User: The target is a DUF4468 domain-containing protein from Leptospira, possibly just one domain of it, and the binder is a 75-residue minibinder.

Target sequence: MKQLCVFLLFFGVSFQMNAEENKTEKYKDIKIFADRFVNKYINLQYILSENKLVEAIEKEFFDDDTTISPPGDQDTGIKINVVKSFRIDSISDEGDFFAVDVFFLVDSECKVIDEHIKCVPFNKEKDVRFGVSRVNRKLKIRFVYSQIFTTKEQLLSYAKRMKYKVEPERRKN

Starting binder: SEEEKLREIEEIREELRKFKTKNPLLIAWKKYIRKLLNMMENAAKKGLENFYELLEDHLEFAIREFMKAKRKASR

This is the structural model for those sequences.
């Protein structure tokens, strides 16, 4: 009876509980950080904002090791994704950084060109990946692309401030 | 003024032209900056002040990231 109790304590329950608990705890702070980054300033207002707001974002989320890549294809205008929501899909430990996958529910793809905003319905998810590193017990962005994701409310507020004309969408949103 | 804007754009184009690199990140930033400068030239010629301001914000950001990447590449 005593040997059986020690055997059970030694084997299954501790290992299983520790593995799940460690995974949950390990990623909890990264999830909170990533959620804050996406909510506040990941491409939502970063490039549309004044330099003062950009400086504040950099102090909180970036350091000297952060790599920002330009937008991929940009043939005309400034491309903007109008999002309804986002969710953090997964977090994986890549050794030097944690890869965070975010799905944005993109309502419309918009362009700012010649003081007009032109939008086309999209109504799909876009997968975005960025990296998070732990440096001196602080979390920082390791890498991110400079794609723009914003809310419709923020885009319209920006358009009003800049006196841009928002063109009607060709199809119902 | 339009003349000042066009002169500044051309100065940046000349500096980009002089800088040679094989680093993929720097090539990508040069490409993006060139596209911004082309849009800024067009906006300046059309008198689109508010669009020019938007493009200036993007250009300032792009130049800063280019210079950061350039420093890292030379370490």
């Amino acid at each position: 009876m005593k040997q059986l109790c020690v055997f059970l304590l030694f084997f299954g329950v501790s290992f299983q509980m520790n593995a799940e608990e460690n995974k949950t705890e390990k990623y909890k702070d990264i999830k909170i950080f990533a959620d804050r980054f996406v909510n506040k300033y990941i491409n939502l207002q970063y490039i549309l904002s004044e330099n003062k707001l950009v400086e504040a974002i950099e102090k909180e989320f970036f350091d000297d090791d952060t790599t920002i890549s330009p937008p991929g294809d940009q043939d005309t205008g400034i491309k903007i994704n109008v999002v309804k929501s986002f969710r953090i899909d997964s977090i994986s430990d890549e050794g030097d950084f944690f890869a965070v996958d975010v799905f944005f529910l993109v309502d419309s793809e918009c362009k700012v060109i010649d003081e007009h905003i032109k939008c086309v319905p999209f109504n799909k998810e876009k997968d975005v990946r960025f990296g998070v590193s732990r440096v001196n017990r602080k979390l920082k962005i390791r890498f991110v692309y400079s794609q723009i994701f914003t809310t419709k409310e923020q885009l319209l507020s920006y358009a009003k401030r800049m006196k841009y004309k928002v063109e009607p969408e060709r199809r119902k949103n | 003024s339009e003349e000042e804007k066009l002169r500044e754009i051309e100065e940046i184009r000349e500096e980009l032209r002089k800088f040679k690199t094989k680093n993929p990140l720097l090539i990508a930033w040069k490409k993006y900056i060139r596209k911004l400068l082309n849009m800024m030239e067009n906006a300046a010629k059309k008198g689109l002040e508010n669009f020019y301001e938007l493009l200036e914000d993007h250009l300032e950001f792009a130049i800063r990231e280019f210079m950061k990447a350039k420093r890292k590449a030379s370490r």

What is the site like?

Model: Binder helices 2 and 3 cover a surface that mixes nonpolar and acidic groups. The target offers Ile68, Pro70, Ile78 and Val112 for packing, with Asp114 and Glu115 at one end of the site and Glu55, Glu58 and a run of aspartates at the other. Every complex here is a computed model, and every binding outcome is a prediction drawn from such models.

User: With the starting binder as the template, what does Leu54Met/Leu55Lys/Phe61Ala do?

Model: It brings a large predicted loss. In the template, binder Leu54 rests on target Val112 and Tyr164, Leu55 on target Ile78, and Phe61 on target Tyr46, Ile47, Ile68 and Ser146. The variant cannot be placed reliably. A charge beside Ile78 and the removal of a large ring are both plausible costs, but they cannot be separated.

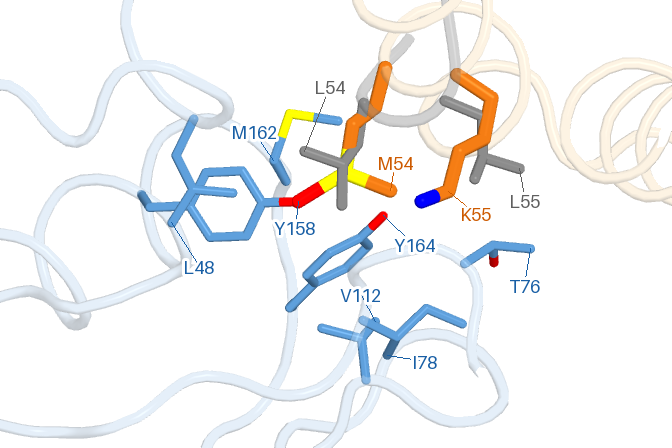
Leu54Met/Leu55Lys near target Ile78, Val112 and Tyr164, with old side chains gray, new ones orange and target residues blue. In every panel, a dashed line is a polar contact in that particular model; the text follows the consensus of the predictions, so the two can differ.

User: What about Trp29Val/Phe61Met?

Model: Computed binding goes down. Binder Trp29 lies across target Ile68, Ser69 and Pro70 and hydrogen bonds to the Ile68 backbone, whereas valine reaches only Pro70. Binder Met61 keeps target Tyr46 and Ser146 but loses both isoleucines. New backbone hydrogen bonds elsewhere apparently do not make up for the thinner packing.

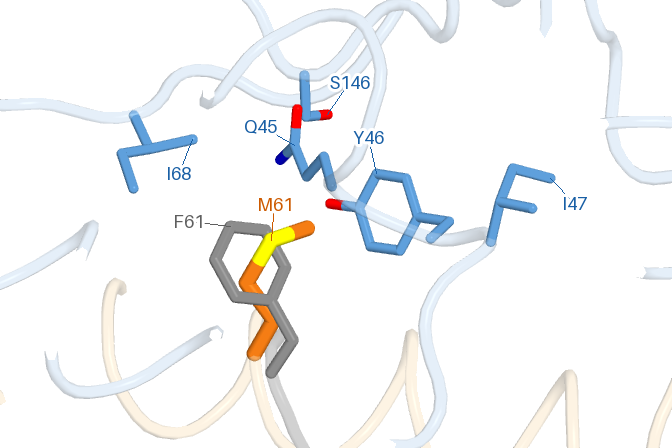
Phe61Met with target Tyr46, Ile47, Ile68 and Ser146.

User: And Trp29Arg/Lys68Glu?

Model: This variant is predicted to bind much worse, and its position on the target is uncertain. Arginine is probably a poor substitute for the broad ring of binder Trp29. Binder Lys68 has no lasting contact in the template, though a glutamate there may be repelled by the target's aspartate loop.

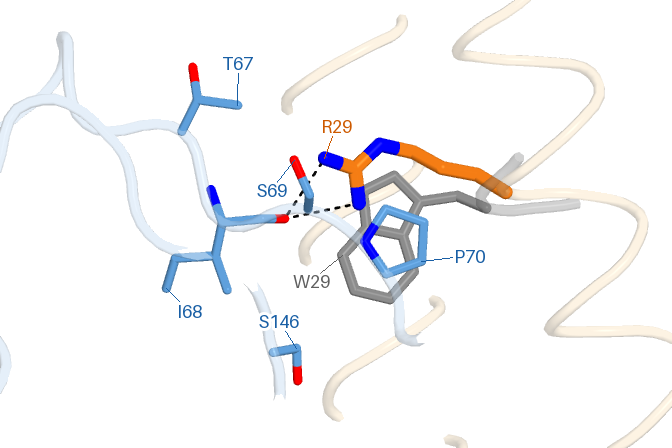
Trp29Arg beside target Ile68, Ser69 and Pro70.

User: How does Asn50His/Phe51Trp fare?

Model: Computed binding is about the same. Binder Trp51 keeps the phenylalanine's contacts with target Val112 through Glu115, reaches Gly77 and Ile78, and hydrogen bonds to Asp114. Binder His50 retains its main-chain bonds but gives up the asparagine's hold on target Met162. The changes may offset each other or both matter little, and the template stays.

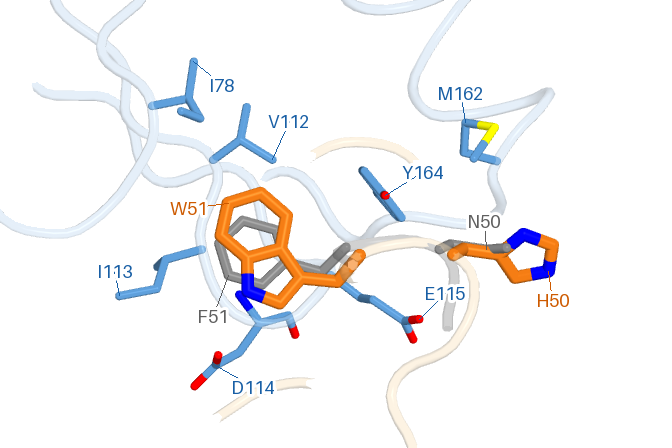
Asn50His/Phe51Trp among target Val112, Asp114, Glu115 and Met162.

User: What happens with Phe51Trp/His58Trp?

Model: It is expected to be a far weaker binder. The modeled binder sits differently: its Trp51 leaves the target's Val112 stretch for Thr67, and its residue 58 moves from target Ile47 and Ile78 to Thr67 through Pro70. Since Trp51 is tolerated in the previous variant, excess bulk at 58 is the likelier cause.

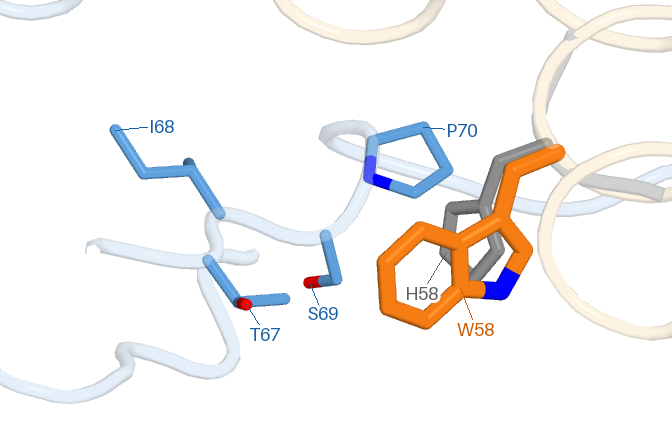
His58Trp near target Thr67 through Pro70, with the old binder laid onto the new pose.

User: What does Ala28Met/Glu65Leu give?

Model: A predicted loss. Binder residue 28 still touches target Pro70, and residue 65 still touches target Ile68. Leucine removes a negative charge close to target Glu58, which ought to help, while binder Lys68 gains contacts and Lys72 loses bonds to the backbone of target Asp64 and Thr66. The contacts do not clearly explain the result.

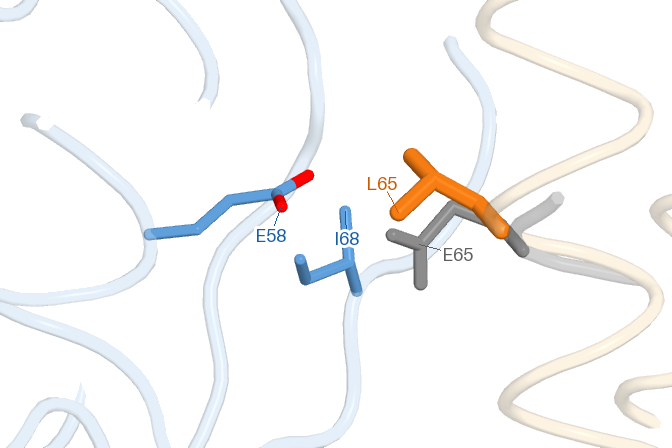
Glu65Leu next to target Glu58 and Ile68.

User: How about Tyr32Val/Leu48Ala/Leu54Ile?

Model: Computed binding drops sharply, and no dependable arrangement of the complex emerges. In the template, binder Tyr32 covers target Pro70 and Pro71, Leu48 leans on target Asp114 and Glu115, and Leu54 meets target Val112 and Tyr164. Shrinking two side chains and reshaping the third probably loosens several patches at once.

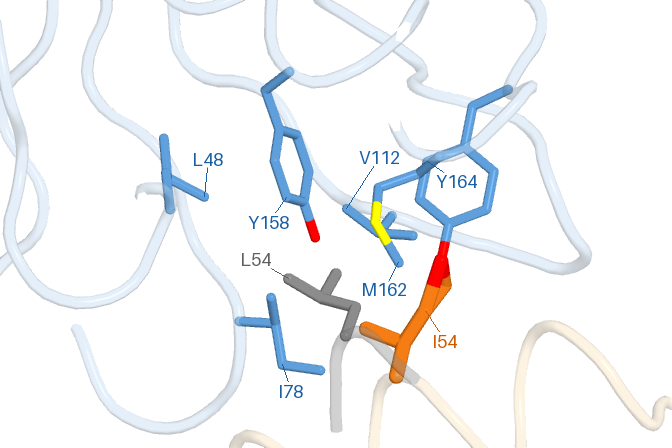
Leu54Ile with target Ile78, Val112 and Tyr164.

User: And Asp57Asn/Glu65Tyr?

Model: This is a predicted gain, and the variant becomes the template. Binder Tyr65 keeps the contact with target Ile68 and replaces the like-charge encounter with target Glu58 by packing and a hydrogen bond. Binder Asp57 has no regular partner, whereas Asn57 bonds to the backbone of target Leu48 and touches Ser49. Binder Lys68 also engages target Asp63, Thr66 and Ile68. Both mutations remove negative charge facing an acidic site, so either may contribute.

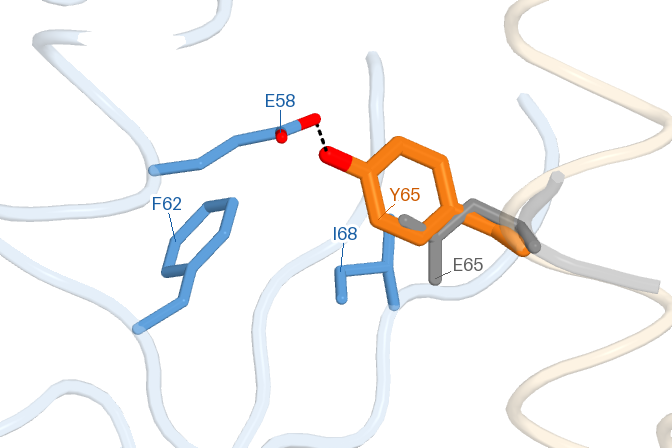
Glu65Tyr beside target Glu58, Phe62 and Ile68.

User: What does Ile9Val/Phe51Tyr/Lys68Arg do to that template?

Model: Predicted binding is essentially unchanged, so the mutations are not kept. Binder residue 9, in helix 1, has no lasting target contact either way. Binder Tyr51 preserves the ring's packing and adds a hydrogen bond to the backbone of target Val112. Binder Arg68, like lysine, reaches target Ile68 and the Asp63 backbone. Similar side chains seem to do similar jobs here.

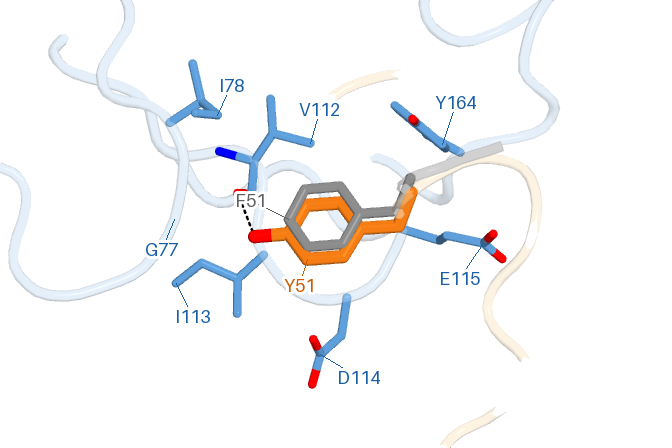
Phe51Tyr against target Val112 through Glu115.

User: What is the result for Leu36Trp/Glu49Leu?

Model: The variant is predicted to bind far worse. Binder Leu36 only grazes target Ile78, while tryptophan presses against it, and binder residue 49 loses its faint contact with target Glu115. Meanwhile binder Met39 leaves target Thr76, and Asn50 loses hydrogen bonds to target Met162 and Tyr164. The large ring may wedge neighboring contacts apart, although Leu49 could share the blame.

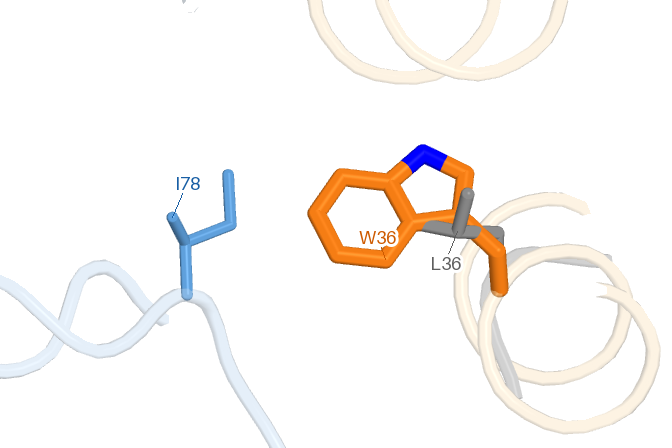
Leu36Trp next to target Ile78.

User: And Leu48Phe/Phe51Trp?

Model: Computed binding holds about level, and the template stays. Binder Phe48 rests on target Asp114 and Glu115 just as leucine does. Binder Trp51 again adds target Gly77, Ile78 and a hydrogen bond to Asp114. Those extra contacts bring no evident benefit, which suggests that phenylalanine already fills this spot adequately.

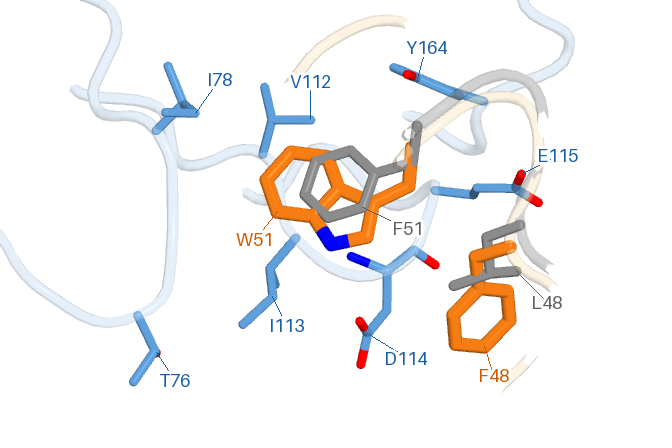
Leu48Phe/Phe51Trp with target Ile78, Asp114 and Glu115.

User: How does Phe51Lys/His58Met turn out?

Model: It gives a large predicted loss. Binder Lys51 loses all the ring's packing on target Val112 through Glu115 and makes only a main-chain bond to Tyr164. Binder Met58 keeps target Ile78 but not target Leu48. Despite the acids nearby, a positive charge at 51 appears unable to replace an aromatic surface.

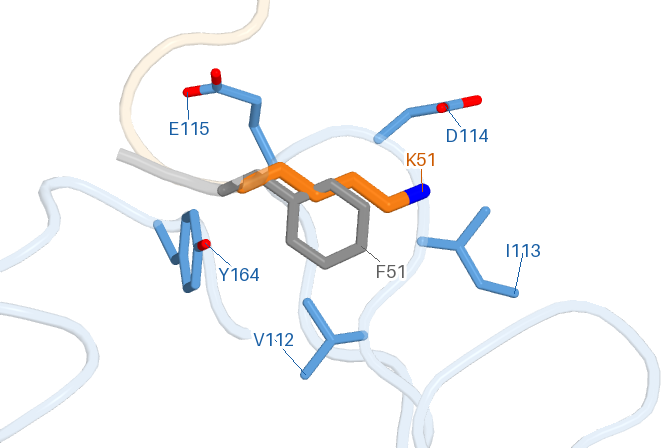
Phe51Lys near target Val112 through Glu115 and Tyr164.

User: What about Leu25Met/Tyr65Arg/Lys68Leu?

Model: This one is expected to be a weaker binder. Binder Arg65 forms a salt bridge with target Glu58 and still meets Ile68. However, binder Leu68 gives up the lysine's packing and its bonds to the backbone of target Asp63 and Asp64, and binder Lys72 lets go of target Asp65 and Thr67. Binder Met25 merely brushes the stretch where leucine sits on target Ser69. The salt bridge apparently cannot repay these losses.

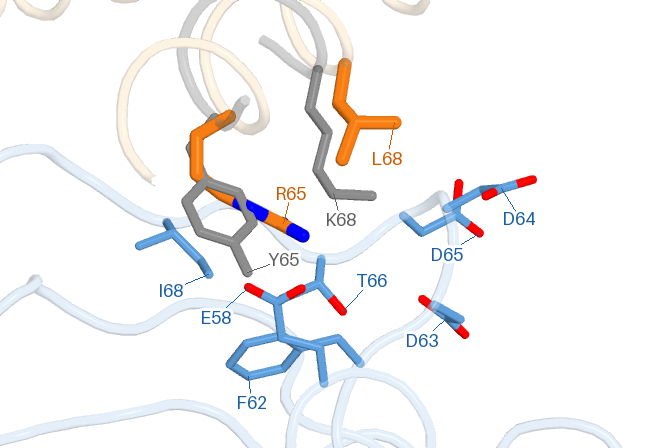
Tyr65Arg/Lys68Leu with target Glu58, Asp63, Asp64 and Ile68.

User: What does Lys35Glu/Glu53Ile/Phe61Ile give?

Model: Computed binding goes up, and this variant is the new template. Binder Ile53 lies against target Met162, a nonpolar partner that glutamate leaves unused. Binder residue 61 trades target Leu48, its partner in the preceding template, for Val54, while residue 35 touches target Gln74 with either charge. Binder Arg64 also gains a salt bridge to target Glu55, Glu60 meets target Asn51, and Tyr32 reaches target Gln74. Helix 3 may be seated more closely, but no single mutation can take the credit.

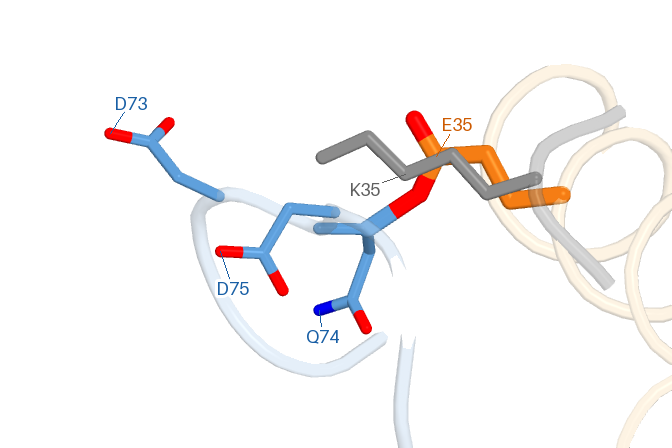
Lys35Glu beside target Asp73, Gln74 and Asp75.

User: How does Leu48Pro/Arg64Lys/Lys68Glu compare with it?

Model: It is predicted to bind worse. Binder Arg64 pairs with both target Glu55 and Glu58, whereas lysine holds only Glu58. Binder Glu68 loses target Asp63, Thr66 and Ile68, plausibly through repulsion. Binder Pro48 still touches target Asp114 and Glu115, but nearby the salt bridge from binder Lys46 to Asp114 disappears, perhaps because proline constrains the loop.

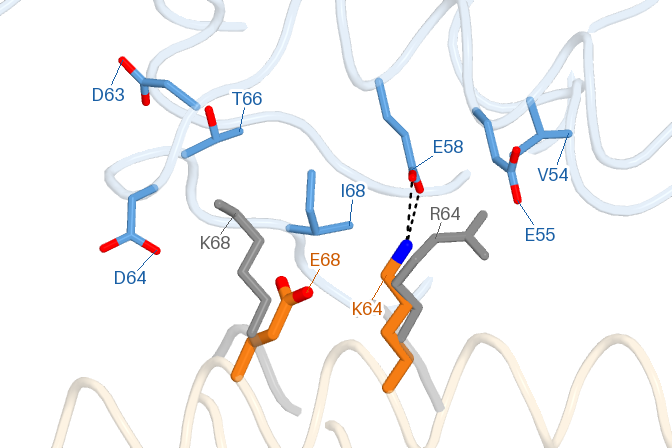
Arg64Lys/Lys68Glu with target Glu55, Glu58, Asp63 and Thr66.

User: And Ala28Arg/Phe51Ala?

Model: That is a predicted loss. Binder Arg28 touches target Pro70 as alanine does. Binder Ala51 abandons target Val112 through Glu115 and meets only Met162, while binder Leu54 and His58 slip off target Val112 and Ile78. The missing ring is the likelier cause, as it may help position its neighbors.

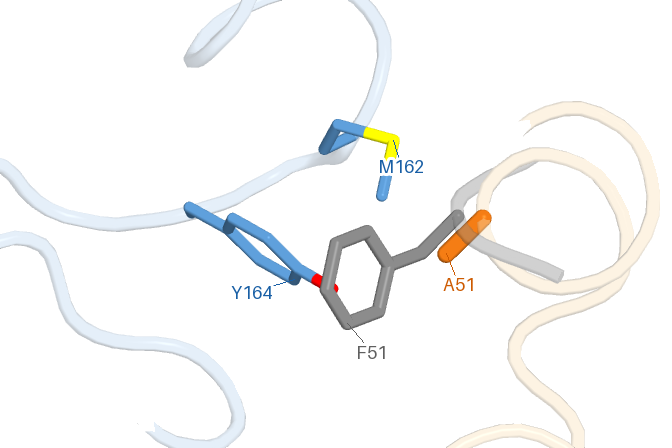
Phe51Ala near target Met162 and Tyr164, with the old binder laid onto the new pose.

User: What happens with Leu25Phe/Lys46Leu?

Model: Computed binding goes down. Binder Phe25 extends the leucine's contact with target Ser69 to Thr67 and Ile68, but binder Leu46 loses the salt bridge to target Asp114 and finds no other partner. That charge pair may be worth more than the added packing, though the mutations are not tested apart.

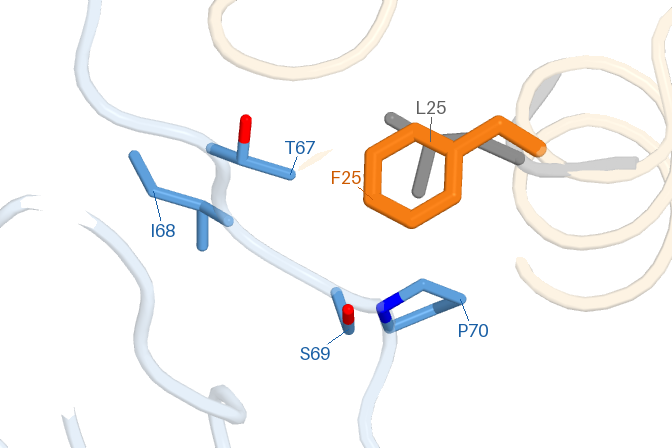
Leu25Phe along target Thr67 through Pro70.

User: What about Phe51Leu/Leu55Phe/Arg64Met?

Model: A weaker binder is expected. Binder Leu51 keeps target Asp114 and Glu115 but no longer reaches Val112 and Ile113. Binder Phe55 meets target Ile78, as leucine does. Binder Met64 touches target Glu58 but, being uncharged, forms neither of the arginine's salt bridges. Both the reduced packing and the lost charge probably matter.

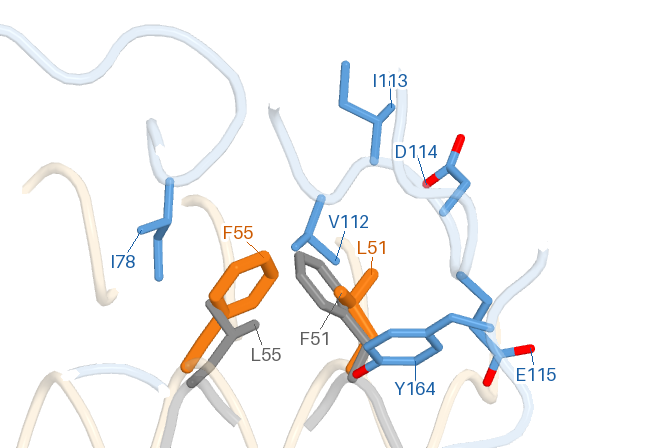
Phe51Leu/Leu55Phe with target Ile78 and Val112 through Glu115.

User: Which design comes out best overall?

Model: The one carrying Lys35Glu/Glu53Ile/Asp57Asn/Phe61Ile/Glu65Tyr. It is predicted to bind far better than the starting binder, and its interface is modeled with confidence.

Final binder: SEEEKLREIEEIREELRKFKTKNPLLIAWKKYIRELLNMMENAAKKGLENFYILLENHLEIAIRYFMKAKRKASR

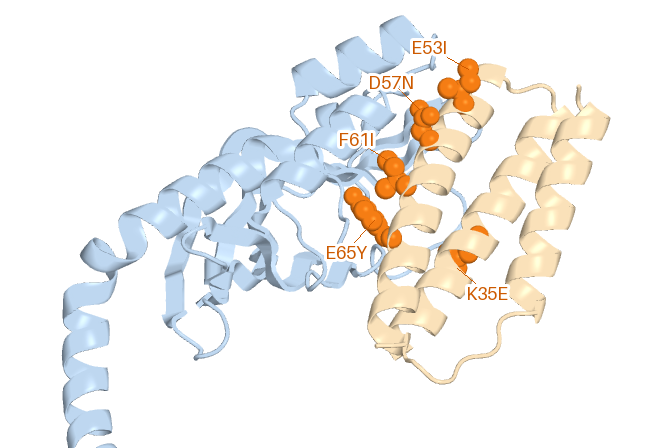
The whole final complex, with the target pale blue, the binder pale orange and the side chains that differ from the start as orange spheres.

User: So what does this target want from a binder?

Model: The predictions favor an aromatic ring at binder position 51 against target Val112 through Glu115. Variants with phenylalanine, tyrosine or tryptophan there can do about equally well, while those with leucine, alanine or lysine fall behind. They also favor keeping binder Trp29 and Tyr32 over target Ile68 through Pro71, and binder Leu54 and Leu55 on target Val112 and Ile78. Isoleucines at binder 53 and 61 suit target Met162 and Val54.

Around this packing, the predictions favor partners for the target's acids: binder Lys46 for Asp114, Arg64 for Glu55 and Glu58, Tyr65 for Glu58, and lysine or arginine at 68 for the aspartate loop, along with a neutral Asn57. Charge preferences seem local, since the best design also carries Glu35.

They weigh against tryptophan at binder 36 or 58, lysine at 55, glutamate or leucine at 68, and giving up salt bridges for nonpolar side chains. Because every variant combines mutations, each of these preferences remains an inference.